# Designing a minibinder against a thermonuclease family protein

The target was a thermonuclease family protein from an Actinomycetota bacterium.

Target sequence: MRHLILSILTAALTLSITPSHANITITSITDGDTIKLSDGTSIRLLQIDSPELRGNECYATEAQKALAKLINRSGKISLTTDPNLDEVDRYGRLLRYLFIGKRNINLEMVRIGAAAPYFYRSERGSYADKFLKAAQIARTNNRGLWSACPNAKLDPNRALATN

Starting binder sequence: SLANLSPEEEKKWNEMKDEVHANPKSRKRFQRYMRELRKLNEKMAALKAAGGGGSEEYKRLKRQFEKLMNEFVDFLEKIAAKVERKKRQ

Here is the predicted structure of the unmutated complex.
Amino acid sequence: MRHLILSILTAALTLSITPSHANITITSITDGDTIKLSDGTSIRLLQIDSPELRGNECYATEAQKALAKLINRSGKISLTTDPNLDEVDRYGRLLRYLFIGKRNINLEMVRIGAAAPYFYRSERGSYADKFLKAAQIARTNNRGLWSACPNAKLDPNRALATN
Amino acid sequence: SLANLSPEEEKKWNEMKDEVHANPKSRKRFQRYMRELRKLNEKMAALKAAGGGGSEEYKRLKRQFEKLMNEFVDFLEKIAAKVERKKRQ
Repeated sequence: MRHLILSILTAALTLSITPSHANITITSITDGDTIKLSDGTSIRLLQIDSPELRGNECYATEAQKALAKLINRSGKISLTTDPNLDEVDRYGRLLRYLFIGKRNINLEMVRIGAAAPYFYRSERGSYADKFLKAAQIARTNNRGLWSACPNAKLDPNRALATN
Repeated sequence: SLANLSPEEEKKWNEMKDEVHANPKSRKRFQRYMRELRKLNEKMAALKAAGGGGSEEYKRLKRQFEKLMNEFVDFLEKIAAKVERKKRQ
């Protein structure tokens, strides 16, 4: 148990400080909720879930492209934690909100119907109500995956499935 | 590495976290340890970037970090042991 605890804490504390001081850039967009930085670090966007490319899920390619378009906007890139949520997942990805200037990109992905709220273990972060409101509006207006994927359901306690 | 926890390792970690968060005192203590360790890491990283990685200040910060990390791990191990005792009762 000690070795497990130490490994997880060391990773969380080491990775949490690296992006704040370097000329770190986003070098690839793995899918609609995961990006990679120039130092090889993977970022998982907190409390949203997008359709998975590996599963050929409905709207997966569109979600990836939507994230790429949002990231290509000018502005200062910031990665922030949530004090009520884990900072690293079991896969070693940093769990972050992505900001470009004042724009919360996690929230924008929900607003355009490219992702849905996902509250892992029913844990709610600081933006949970905003994610839910944005998702309800996106679904009502048939945005993105809500028009393209008839089997998609808005349920923040379950991972998004669009097939 | 921080990736690729086995399902059993992940279960043990989550059970320990649930016990920490079930008690407001334990939750606040966990958050304080994380905050203070992060502050020390930031100071050490800034000093190293400025060329002071061999300095006495860096060595002092590193000793503080190691001491606090050991205390935090001891705290979490006690919580994990409590979880295991509860399962056997």

Every structure and binding outcome here was computed, not measured experimentally.

## Variant 1: L2M

L2M was predicted to be affinity-neutral. The binder had no reliably modeled placement on the target with either leucine or methionine at this loop position, so the starting design stayed.

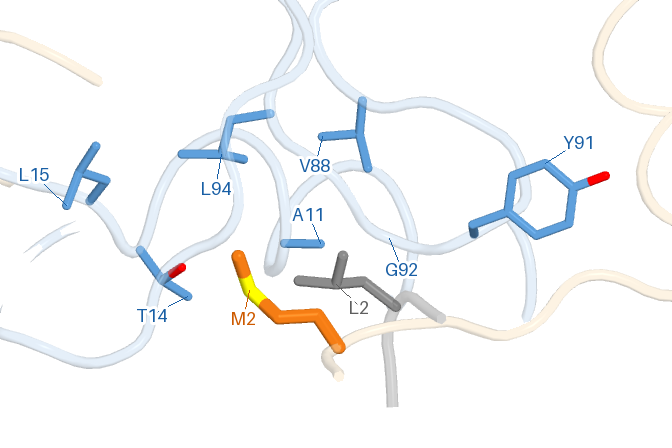
L2M, with the old side chain gray, the new one orange and target residues, including Ala11, Val88 and Tyr91, blue. These views use one predicted model apiece and draw its polar contacts as dashes; the text follows the consensus of the predictions, so the two can differ.

## Variant 2: R27Y

Compared with the starting design, R27Y was predicted to preserve affinity. Tyrosine in helix 2 left the docking unresolved, with no contacts to interpret, and was not kept.

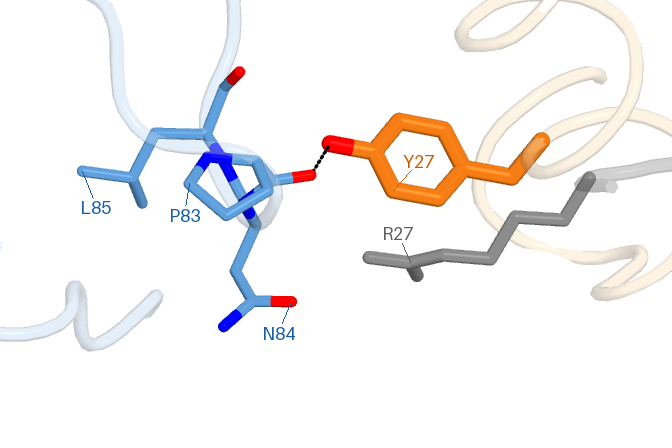
R27Y with target Pro83, Asn84 and Leu85.

## Variant 3: K12R

Modeling suggested that K12R left binding about the same. Swapping one positive side chain for another in helix 1 did not settle the docking, and binder Lys12 stayed.

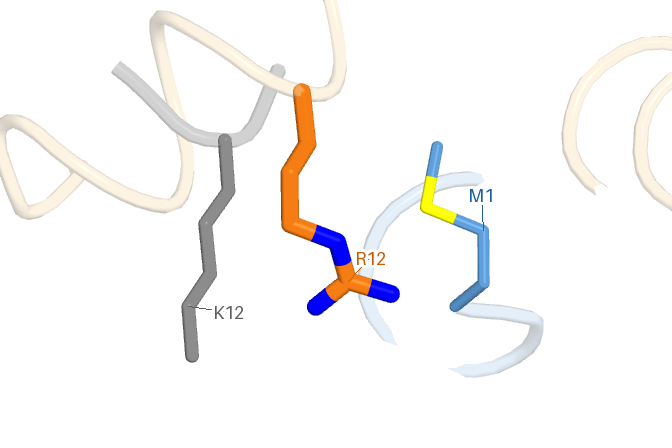
K12R with target Met1.

## Variant 4: L2V

The prediction for L2V was affinity-neutral. A smaller, branched side chain in the loop still gave no dependable binding mode, so the starting design stood.

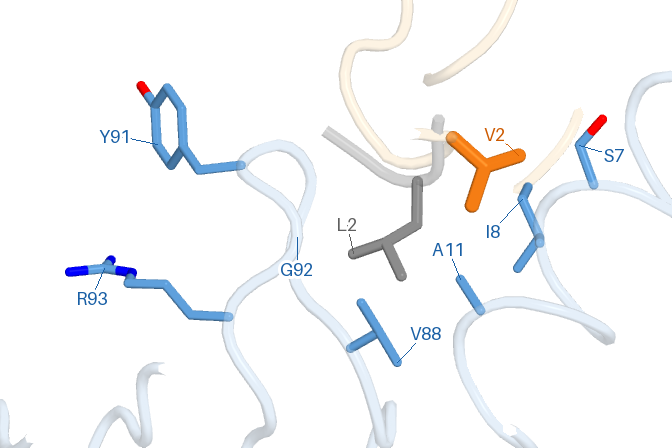
L2V with target residues including Ser7, Ile8 and Ala11.

## Variant 5: E10K

E10K was predicted to enhance affinity over the starting design and became the best design so far. The binder now docked in a defined way, although its Lys10, in helix 1, only grazed target Arg90. That contact hardly explained the gain; the charge reversal may have acted indirectly.

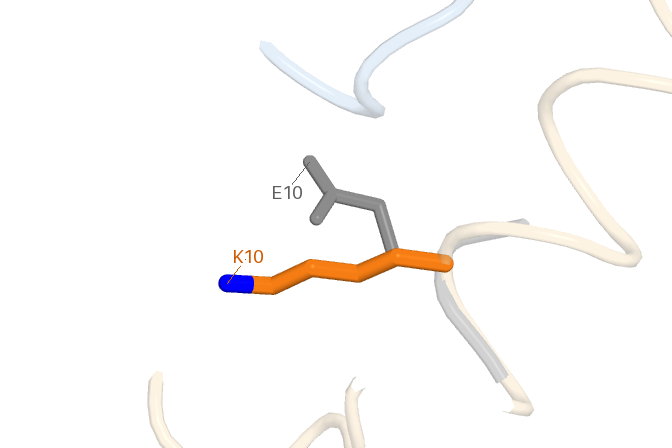
E10K, with the old binder laid onto the new pose and no target residue close enough to draw.

## Variant 6: F72L

The modeled complex suggested that F72L loosened binding relative to the E10K design, so it was dropped. Both side chains, in helix 3, rested against target Leu9. Binder Phe30 and Met34 now also reached that leucine, and binder Leu2 met target Leu94, but these additions apparently could not replace the aromatic ring.

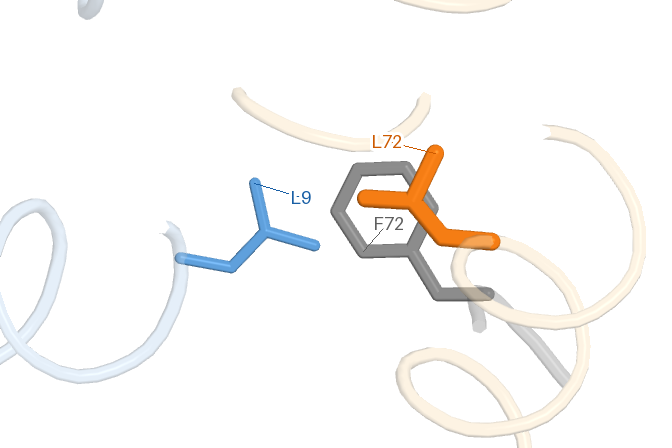
F72L with target Leu9.

## Variant 7: R38E

R38E was computed to be affinity-reducing and was discarded. Binder Arg38, in helix 2, had hydrogen-bonded to target Ser16, touched Thr81 and formed a salt bridge with Glu87, despite lying near target Arg96. With glutamate the docking became uncertain, plausibly because attraction to Glu87 turned into repulsion.

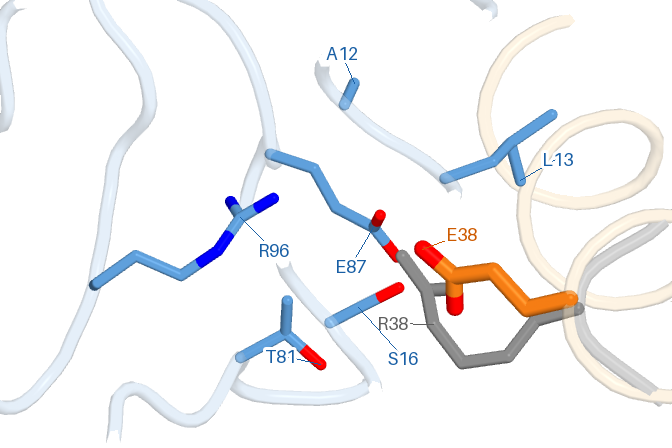
R38E laid onto the earlier design's pose, with target residues including Ser16, Glu87 and Arg96.

## Variant 8: M34E

Against the best design so far, M34E was predicted to reduce affinity. Binder Met34, in helix 2, had nestled against target Leu13 and Glu87, and the variant had no reliable placement. A carboxylate probably suited neither the greasy neighbor nor the acidic one. Methionine stayed.

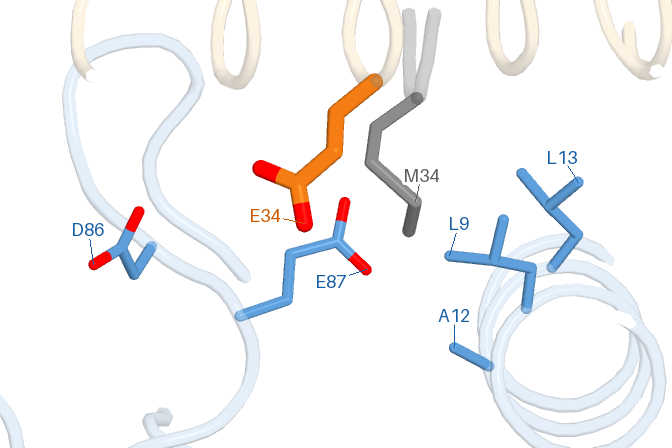
M34E with target residues including Leu13 and Glu87.

## Variant 9: L2N/A3L

Modeling suggested that L2N/A3L loosened binding, and neither change was kept. In the binder's loop, Leu2 had contacted target Ile8 and Ala11, while Ala3 met target Gly40. Afterward, binder Leu3 covered target Ser7, Ile8 and Ala11, and binder Asn2 only brushed Gly40. Shifting the leucine may have displaced the loop, but neither change was tested alone.

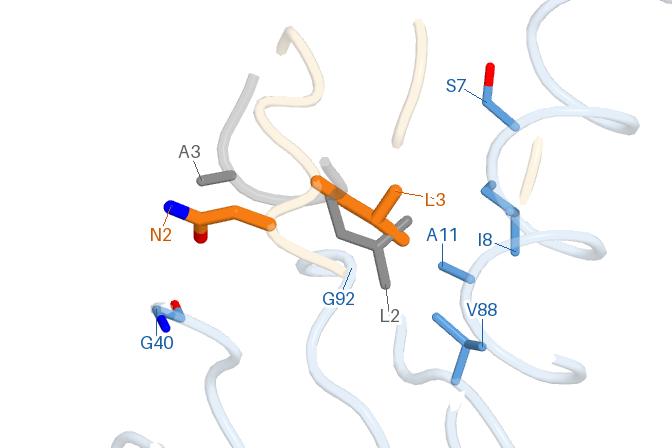
L2N/A3L, with the old binder laid onto the new pose and target residues including Ile8, Ala11 and Gly40.

## Variant 10: L76M

The prediction for L76M was strongly affinity-reducing. Binder Leu76, in helix 3, had sat against target Ile5, and methionine left the docking unresolved. Hydrophobicity alone seemed insufficient here, and leucine was retained.

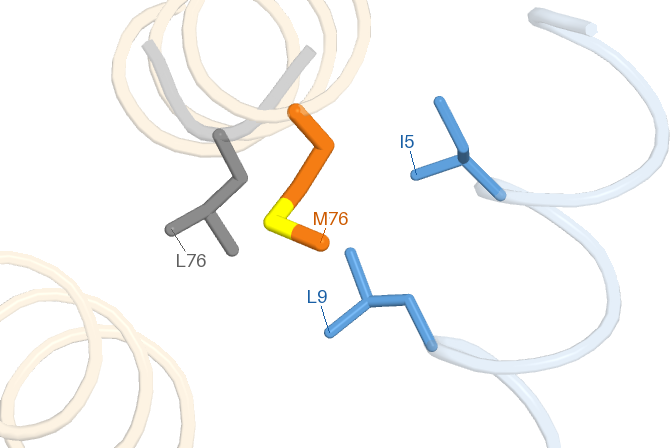
L76M with target Ile5 and Leu9.

## Variant 11: R27Y

R27Y, now made on the E10K design, was predicted to enhance affinity greatly and was carried forward. Binder Arg27 had formed a salt bridge with target Glu123. Tyrosine instead hydrogen-bonded to Glu123 and lay against both it and target Asp86. Elsewhere, binder Asn14 and Asn41 gained hydrogen bonds to the backbones of target Arg90 and Leu13, respectively, and binder Leu2 reached target Ser7.

A rigid ring with a polar tip may have seated the whole binder better. The same change had been neutral in variant 2, suggesting that it needed the docking that came with E10K.

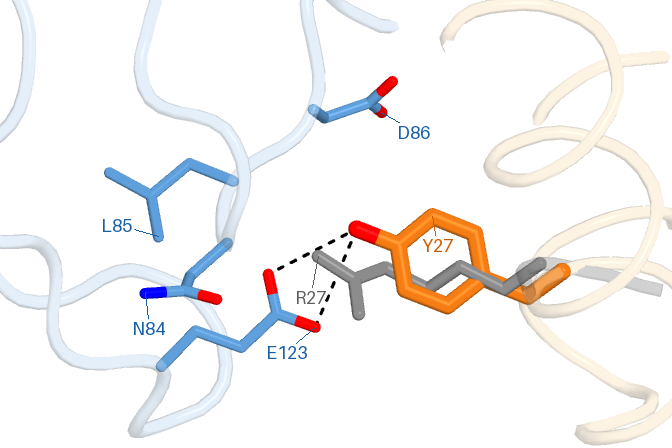
R27Y with target Asn84, Leu85, Asp86 and Glu123.

## Variant 12: R35Q

The modeled complex suggested that R35Q loosened binding sharply versus the E10K/R27Y design, so it was rejected. Binder Arg35, in helix 2, had only skimmed target Pro83, and glutamine made no lasting contact. Binder Tyr27 gained a hydrogen bond to target Asp86, while binder Arg38 lost its contact with target Leu13 and its proximity to Arg96. The direct contacts did not explain so large a drop.

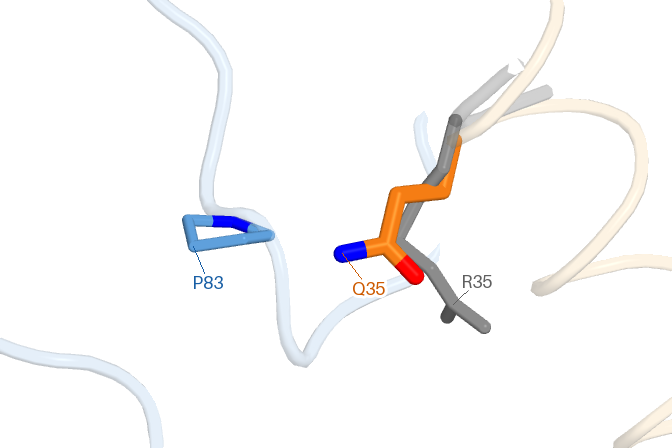
R35Q with target Pro83.

## Variant 13: N14D

N14D was computed to be strongly affinity-reducing and was not kept. Binder Asn14, in helix 1, had hydrogen-bonded to both the backbone and side chain of target Arg90. Aspartate replaced those bonds with a salt bridge. Binder Asp18 switched its salt bridge from target Arg90 to Arg121, and binder Lys17 and Arg38 lost their packing against target Arg90 and Leu13, respectively. A new hydrogen bond from binder Tyr27 to target Asp86 did not compensate.

Unlike a carboxylate, an amide can donate a hydrogen bond, which probably helped organize this network.

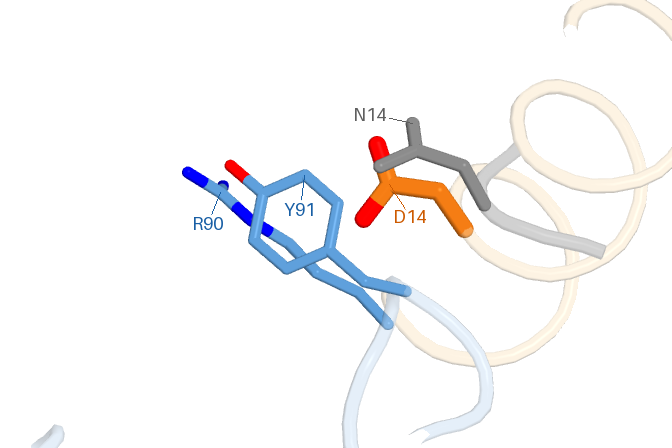
N14D with target Arg90 and Tyr91.

## Variant 14: L2M/P24E

Compared with the best design so far, L2M/P24E was predicted to enhance affinity, and both changes were carried forward. Binder Met2 kept the loop's contacts with target Ile8 and Ala11 but not Ser7. In helix 2, Pro24 had made no persistent contact, whereas Glu24 formed a salt bridge with target Arg121. Binder Trp13 also reached target Gly92, and binder His21 gained packing and a hydrogen bond with target Tyr120.

The new charge pair was a plausible contributor, but neither change was isolated on this background.

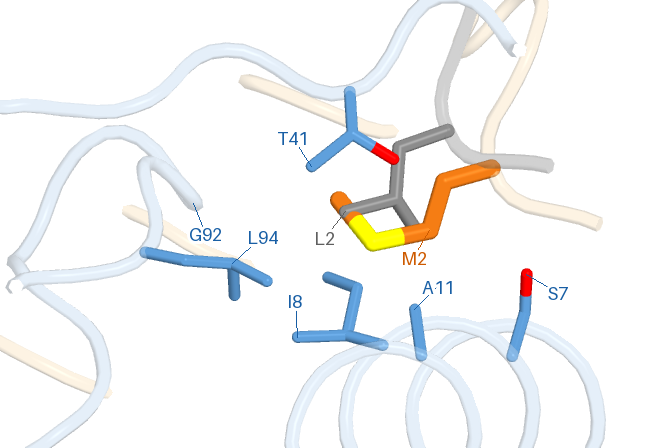
L2M with target residues including Ser7, Ile8 and Ala11.

## Variant 15: Q31M/F72E

Modeling suggested that Q31M/F72E greatly loosened binding relative to variant 14, and the pair was dropped. In helix 2, Met31 kept glutamine's contact with target Asp86 and added Leu85. Binder Glu72 still met target Leu9, placing a charge against a hydrophobic side chain. Target Arg121 lost its salt bridge to binder Glu24 and its contact with Tyr27, although binder Met2, His21 and Met34 gained contacts. Burying a carboxylate may have been costly, but the two changes could not be separated.

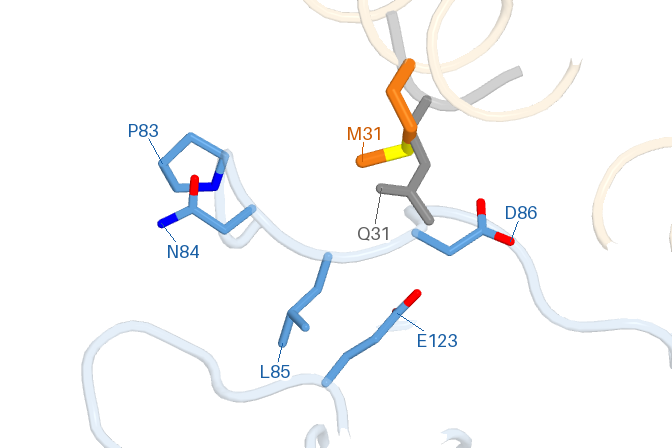
Q31M with target residues including Leu85 and Asp86.

## Variant 16: L76I

The prediction for L76I was strongly affinity-reducing, so it was discarded. Binder Leu76 had contacted target Ile5, and isoleucine, like methionine earlier, left no trustworthy docking. Both results suggested that leucine's particular shape mattered.

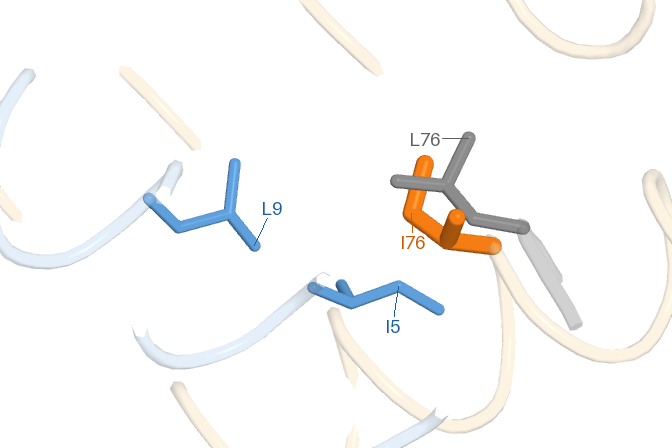
L76I with target Ile5 and Leu9.

## The final design: L2M/E10K/P24E/R27Y

Variant 14 was the best overall, with a confidently modeled interface and far better predicted binding than the start.

Final sequence: SMANLSPEEKKKWNEMKDEVHANEKSYKRFQRYMRELRKLNEKMAALKAAGGGGSEEYKRLKRQFEKLMNEFVDFLEKIAAKVERKKRQ

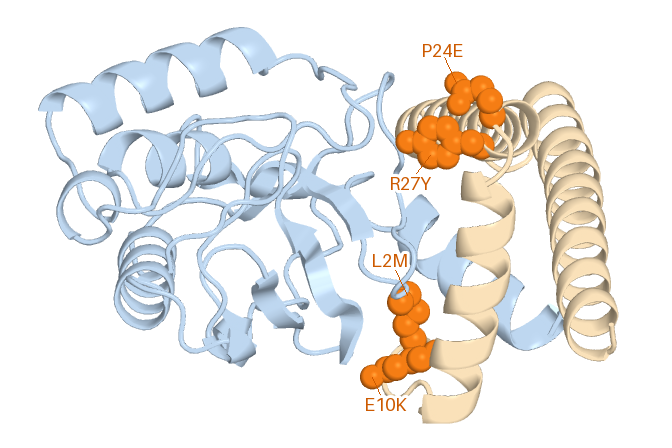
The whole final complex, with the target pale blue, the binder pale orange and side chains that differ from the start as orange spheres.

## What this target wants from a binder

The predictions favored well-fitted hydrophobic side chains around the target's N-terminal helix: binder Leu76 against Ile5, Phe72 against Leu9, Met34 against Leu13, and Met2 and Trp13 against Ile8.

Along the target's charged loops, they favored specific polar partners: binder Asn14 for Arg90, Tyr27 for Glu123 and Arg38 for Glu87. Binder Glu24 paired with target Arg121, though it was tested only alongside L2M. Binder Lys10 and Arg35 were preferred despite little direct contact.

The predictions disfavored acidic side chains at binder positions 14, 34 and 38, the pairs L2N/A3L and Q31M/F72E, and even the mild hydrophobic swaps tried at 72 and 76.